# Fitting a nanobody to a bacterial DUF5615 protein

The site on this bacterial DUF5615 domain-containing protein poses two chemical problems. An exposed strand offers backbone groups that need precisely aligned hydrogen-bond partners, while a neighbouring helix presents leucines that need nonpolar cover.

Target sequence: MKLLLDENLSDRIVSRIIDLYPDSKHVKTLGLINTDDTVIWNYAKTHGFIIVSKDSDFHQRSLLYGHPPKFIYLRVGNCPTSLIIQTLRDNRDTITQFEGRHTESLLILTSGKAAAQG

Starting nanobody: QVQLVETGGGLVQPGGSLRLSCTASGFNSSGYASNWVRQAPGKGLEWLSGISADGGDTYYADSVKGRFTISRDNAKNTLYLQMNSLQPDDTAVYFCAKRRETRSGNVITQGSPIWGQGTQVTVSS

Numbering runs sequentially along each chain rather than by an antibody scheme. All complexes here are computer models, and every outcome is predicted from them rather than measured.

Binder residues 106 to 110, in the CDR3 loop, pair with the target strand from Ser105 to Thr110. The binder's framework meets the helix, with Val37 and Trp115 against target Leu64, and Trp47 against target Gln60 and Leu63. Each mutant is compared with the reference, the best design so far, initially this starting nanobody.

## 1. p.Thr109Arg/p.Pro113Phe

The mutant p.Thr109Arg/p.Pro113Phe is predicted to diminish binding. Arg109 keeps threonine's contact with target Glu104, adding a salt bridge there and a hydrogen bond to target Gln97, while Phe113 lies closer than proline to target Leu63 and Gly66. However, Arg109 approaches the positive target Arg101, and binder Arg99 and Ser112 each lose a hydrogen bond. These costs may outweigh the gains.

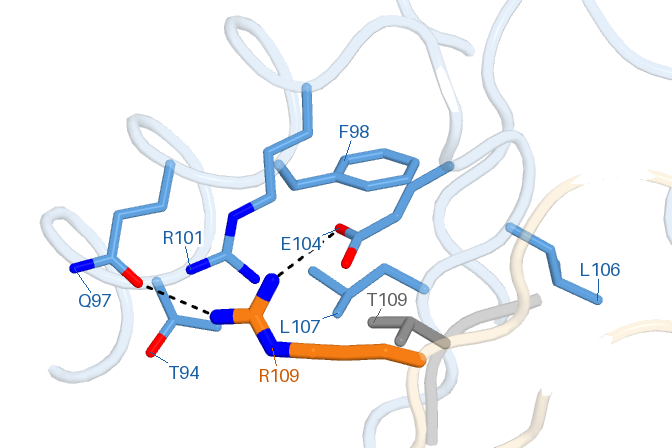
The p.Thr109Arg site, with the old side chain gray, the new one orange, and target residues including Gln97, Arg101 and Glu104 blue. Each close-up shows one of several predicted models, with close polar atoms joined by dashes; some don't hold up in repeat predictions, and the text doesn't count them.

## 2. p.Arg99Thr/p.Asn106Tyr

With p.Arg99Thr/p.Asn106Tyr, the modelled interaction gets much weaker. Arg99, in CDR3, hydrogen-bonds to target Ser62 and touches target Leu63 and Leu106; threonine makes no lasting contact. Tyr106 retains the backbone bonds to target Thr110 but trades asparagine's side-chain contacts for packing against target Gly112. Either mutation could be responsible.

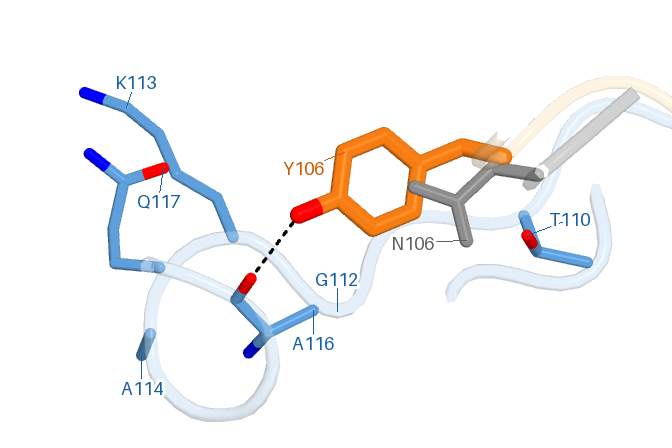
The p.Asn106Tyr site beside target Thr110 and Gly112.

## 3. p.Ile108Leu/p.Gln110Ile

The predicted effect of p.Ile108Leu/p.Gln110Ile is negative. Like their predecessors, binder Leu108 pairs with target Ile108, and binder Ile110 with target Ser105 and Leu106. Packing persists and neighbours even gain contacts, so the contacts do not explain the decline.

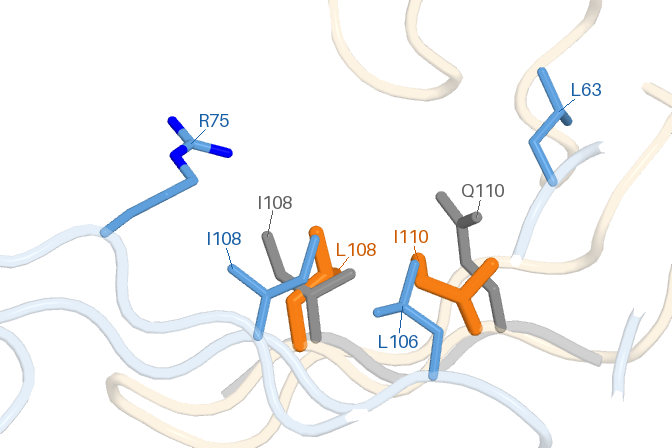
Mutations p.Ile108Leu/p.Gln110Ile with target Leu106 and Ile108.

## 4. p.Asn106Ile/p.Ser112Lys

Introducing p.Asn106Ile/p.Ser112Lys is predicted to diminish binding sharply. The original side chains hydrogen-bond to target Thr110 and Ser105, at opposite ends of the strand. Disturbing both ends may loosen the pairing, but the mutant cannot be placed reliably, so its contacts are unknown.

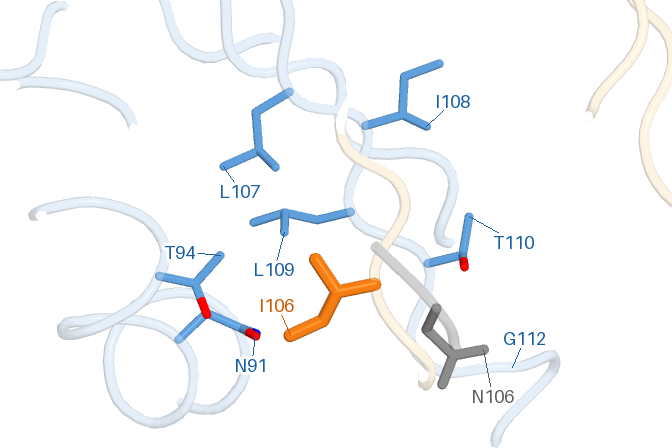
The p.Asn106Ile site near target Leu109, Thr110 and Gly112.

## 5. p.Arg99Ser/p.Gln110His

For p.Arg99Ser/p.Gln110His, the predicted effect is roughly neutral, and the reference stays. Ser99 gives up arginine's contacts, while His110 preserves glutamine's strand pairing and its contact with target Leu106. Arginine thus seems dispensable, unless histidine compensates for its loss.

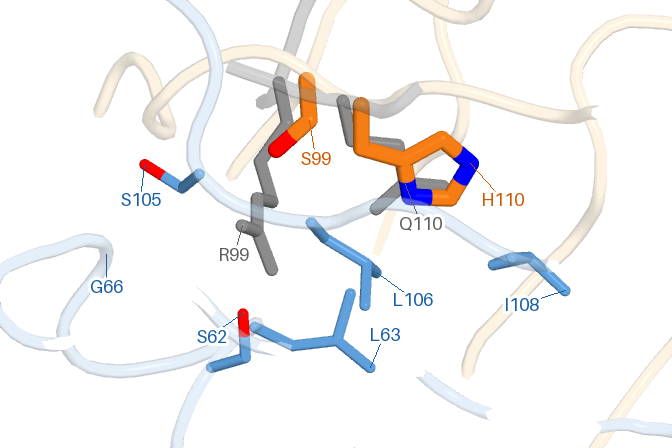
Mutations p.Arg99Ser/p.Gln110His with target Ser62, Leu63 and Leu106.

## 6. p.Arg99Phe/p.Val107Ile

The pair p.Arg99Phe/p.Val107Ile makes the modelled interaction weaker. Of arginine's partners, Phe99 keeps only target Leu63, and Ile107 touches target Thr94 and Leu109 just as valine does. Since mutant 5 tolerates losing arginine's contacts, added bulk at either position is a more plausible cause.

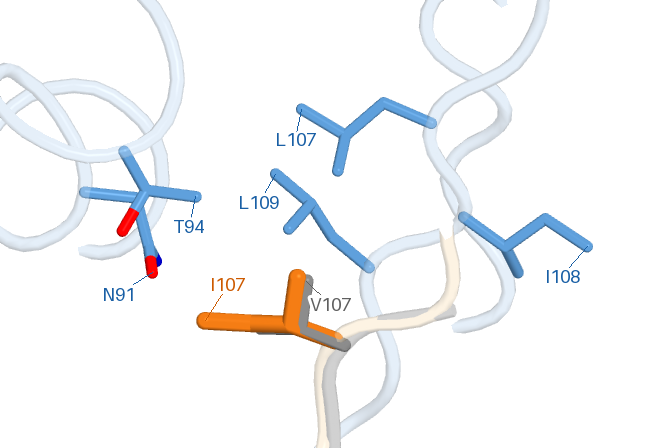
The p.Val107Ile site with target Thr94 and Leu109.

## 7. p.Asn106Leu/p.Pro113Tyr

Combining p.Asn106Leu/p.Pro113Tyr has a strongly negative predicted effect. Leucine cannot reproduce asparagine's side-chain hydrogen bond to target Thr110, and tyrosine puts a large ring where proline only grazes target Leu63, Leu64 and Gly66. No dependable binding arrangement emerges to show which matters more.

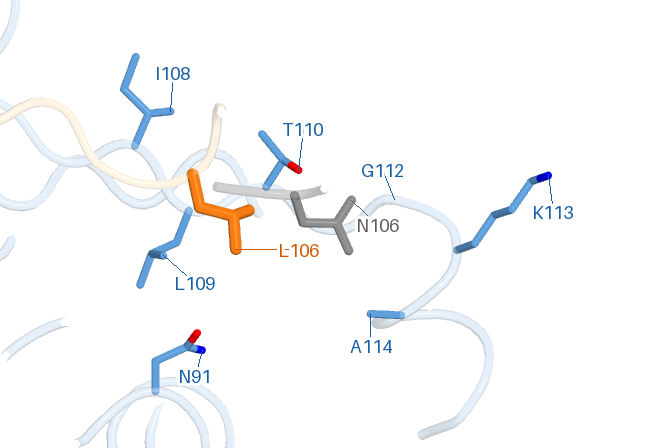
The p.Asn106Leu site, overlaid on the reference pose, near target Thr110 and Gly112.

## 8. p.Arg99Trp/p.Ser112Arg

Under p.Arg99Trp/p.Ser112Arg, the modelled interaction gets far weaker. Trp99 touches target Leu63 but abandons target Ser62 and Leu106. Arg112 exchanges serine's bonds to target Ser105 for bonds to the backbone of target His67 and Thr103. Two large residues may be hard to accommodate here, despite the new bonds.

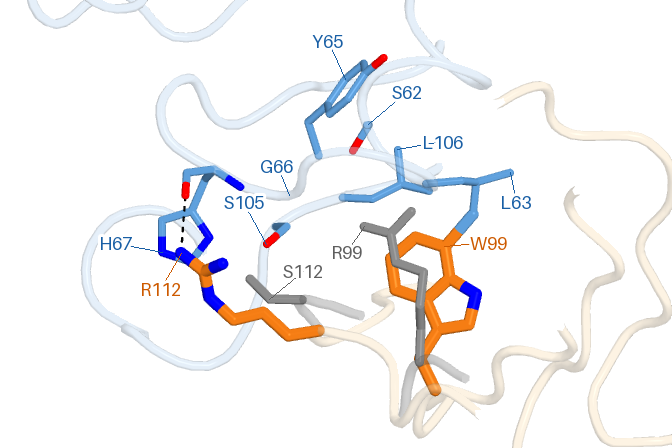
Mutations p.Arg99Trp/p.Ser112Arg among target Leu63, His67 and Ser105.

## 9. p.Gln110Trp/p.Gly111His

The mutant p.Gln110Trp/p.Gly111His is predicted to diminish binding greatly. Trp110 keeps the strand pairing and reaches beyond target Leu106 to target His59 and Ile108. His111 rests against target Glu104, which glycine scarcely meets, while binder Ser112 loses a bond to target Ser105. The wider contact may reflect crowding rather than a good fit.

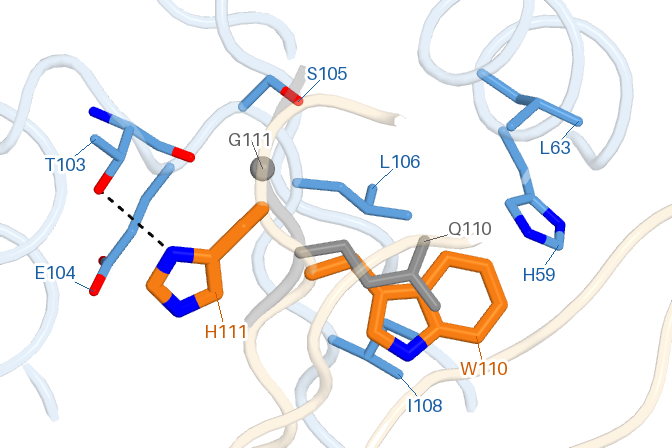
Mutations p.Gln110Trp/p.Gly111His with target His59, Glu104 and Leu106.

## 10. p.Ser112Thr/p.Pro113Ile

With p.Ser112Thr/p.Pro113Ile, the predicted effect is negative. Thr112 loses serine's hydrogen bonds to target Ser105 and hardly engages the surface, although Ile113 meets target Leu63 more fully than proline does. Two β-branched residues, or the loss of proline's rigidity, may disfavor this loop shape.

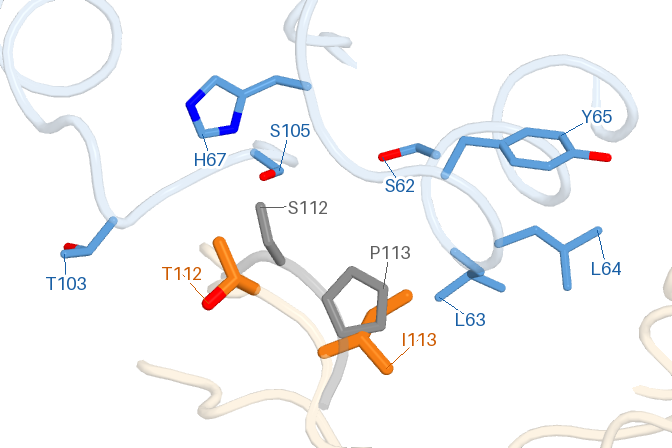
Mutations p.Ser112Thr/p.Pro113Ile near target Leu63, Thr103 and Ser105.

## 11. p.Asn106Ser/p.Gln110Ile

After p.Asn106Ser/p.Gln110Ile, the modelled interaction gets weaker. The shorter Ser106 holds target Thr110 through backbone bonds and packing but lacks asparagine's side-chain bond. Ile110 again keeps glutamine's contacts. Its presence in mutant 3 casts suspicion on it too, though neither mutant isolates it.

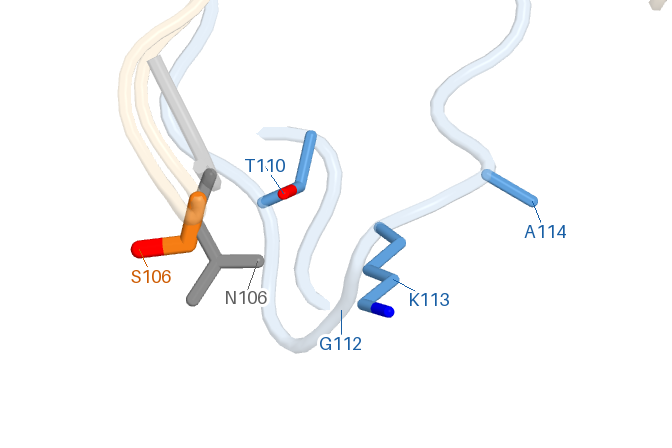
The p.Asn106Ser site beside target Thr110 and Gly112.

## 12. p.Asn35Leu/p.Arg99Phe

The predicted effect of p.Asn35Leu/p.Arg99Phe is strongly negative. Binder Asn35, in CDR1, only brushes target Leu63, which Arg99 also contacts. The mutant finds no trustworthy placement, leaving the cause uncertain. Phe99 accompanies a milder decline in mutant 6, so Leu35 may add a penalty.

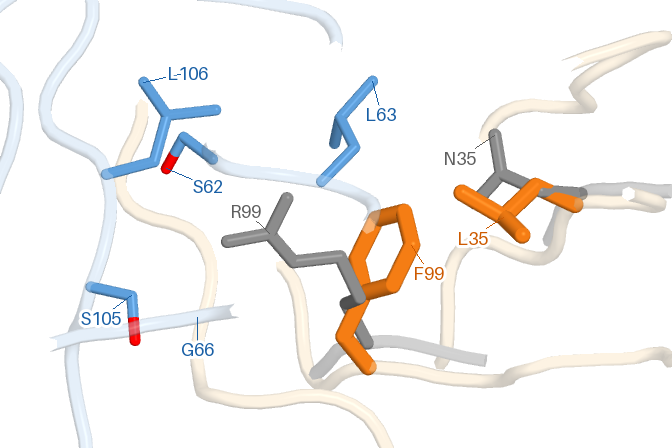
Mutations p.Asn35Leu/p.Arg99Phe with target Ser62 and Leu63.

## 13. p.Gln110Leu/p.Gly111His

The mutant p.Gln110Leu/p.Gly111His is predicted to boost binding and becomes the reference. Leu110 preserves the strand pairing and offers target Leu106 a nonpolar partner in place of an amide. Unlike glycine, His111 hydrogen-bonds to target Thr103 and lies against it and Glu104. Binder Arg99 gains a bond to target Ser105 as Ser112 loses one. Ser112 now bonds to the backbone of target Thr103, and binder Val107 reaches target Leu107.

Mutant 9 differs only at position 110, so leucine is clearly favored over tryptophan, probably because of its size.

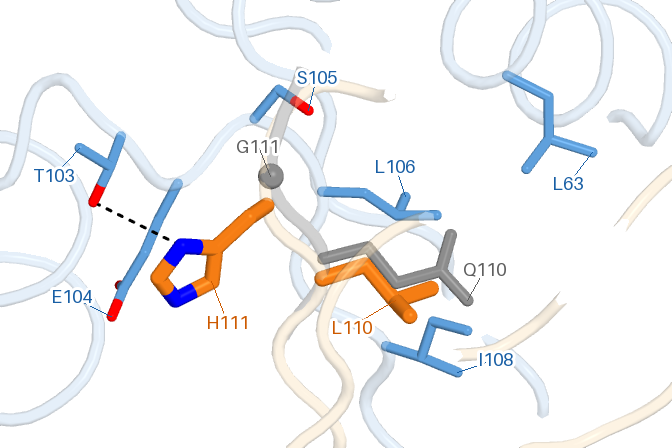
Mutations p.Gln110Leu/p.Gly111His with target Thr103, Glu104 and Leu106.

## 14. p.Arg99His/p.Thr109Ile

With p.Arg99His/p.Thr109Ile, the modelled interaction gets stronger, and both mutations join the reference. His99 gives up arginine's contacts with target Ser62, Ser105 and Leu106, but stays against target Leu63 and bonds to its backbone. Ile109 retains the contact with target Glu104 and adds target Leu107, while binder Val107 loses touch with target Leu107 and Leu109. Isoleucine keeps threonine's strand-friendly branching with more nonpolar surface, which may contribute.

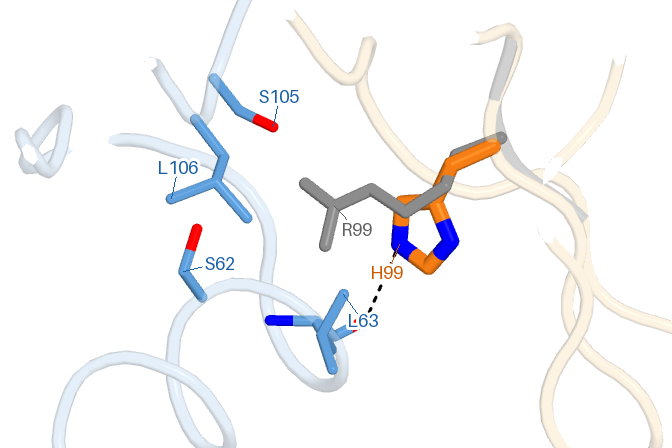
The p.Arg99His site with target Ser62, Leu63, Ser105 and Leu106.

## 15. p.His111Gly/p.Ser112Pro

For p.His111Gly/p.Ser112Pro, the predicted effect is positive, making this mutant the reference. Restoring Gly111 removes histidine's packing and its bonds to target Thr103 and Ser105. Pro112, lacking a backbone NH, rests against target Thr103 instead of bonding to it. Binder His99 loses its bond to target Leu63, and binder Val107 shifts from target Thr94 to Leu107. These contacts alone do not explain the gain; proline may preorganize the loop, with glycine permitting the turn.

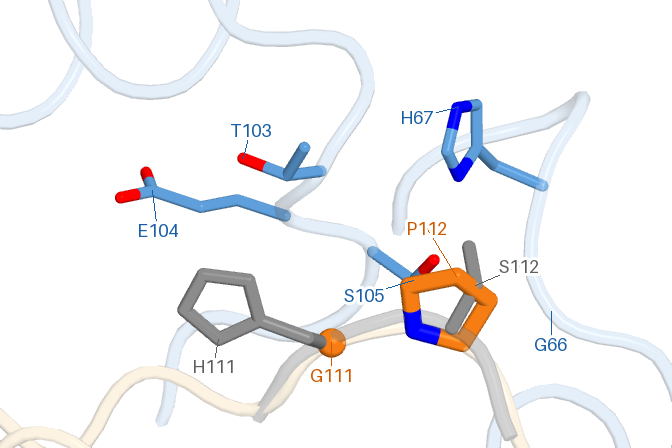
Mutations p.His111Gly/p.Ser112Pro beside target Thr103, Glu104 and Ser105.

## 16. p.Leu110Trp/p.Pro113Trp

Introducing p.Leu110Trp/p.Pro113Trp is predicted to diminish binding severely, so the reference stays. Trp110 adds target His59, Leu63 and Ile108 to leucine's partners, and Trp113 leans on target Leu63, which proline only skims. Meanwhile, binder His99 and Trp115 lose contact with target Leu63 and Leu64, respectively. The large rings seem to displace existing packing on the helix.

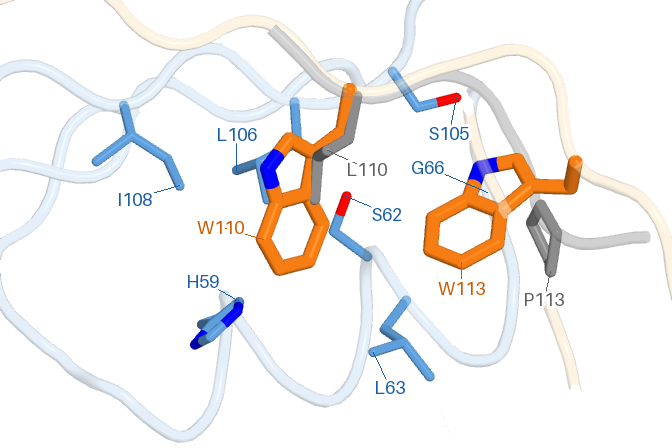
Mutations p.Leu110Trp/p.Pro113Trp among target His59, Leu63 and Leu106.

## What the predictions favor

The best design is mutant 15, which carries p.Arg99His/p.Thr109Ile/p.Gln110Leu/p.Ser112Pro relative to the start. Its predicted binding is far stronger than the starting nanobody's, and its interface is modelled with confidence.

Final sequence: QVQLVETGGGLVQPGGSLRLSCTASGFNSSGYASNWVRQAPGKGLEWLSGISADGGDTYYADSVKGRFTISRDNAKNTLYLQMNSLQPDDTAVYFCAKHRETRSGNVIILGPPIWGQGTQVTVSS

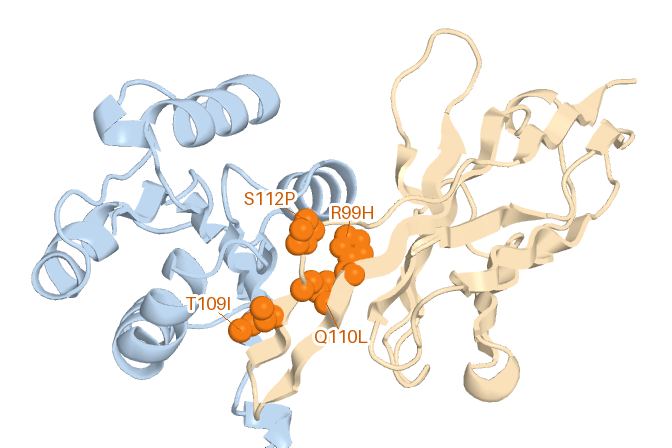
The whole final complex, with the target pale blue, the binder pale orange and side chains that differ from the start as orange spheres.

The predictions favor a binder that pairs with the target strand through the backbones of positions 106, 108 and 110. Medium-sized nonpolar side chains at binder positions 107 to 110 cover target Leu106, Leu107 and Ile108, followed by glycine and two prolines that probably set the loop's shape. On the helix, binder Val37, Leu45 and Trp115 surround target Leu64, while binder Trp47 and the compact His99 meet target Leu63. Binder Tyr59, in CDR2, adds a hydrogen bond to target Arg75.

Because the mutations come in pairs, most individual preferences remain inferences. The models favor keeping binder Asn35, Asn106 and Pro113, and avoiding phenylalanine or tryptophan at 99, long cationic side chains at 109 or 112, and isoleucine or especially tryptophan at 110. Overall, they reward an intact strand pairing with modest nonpolar cover over added bulk.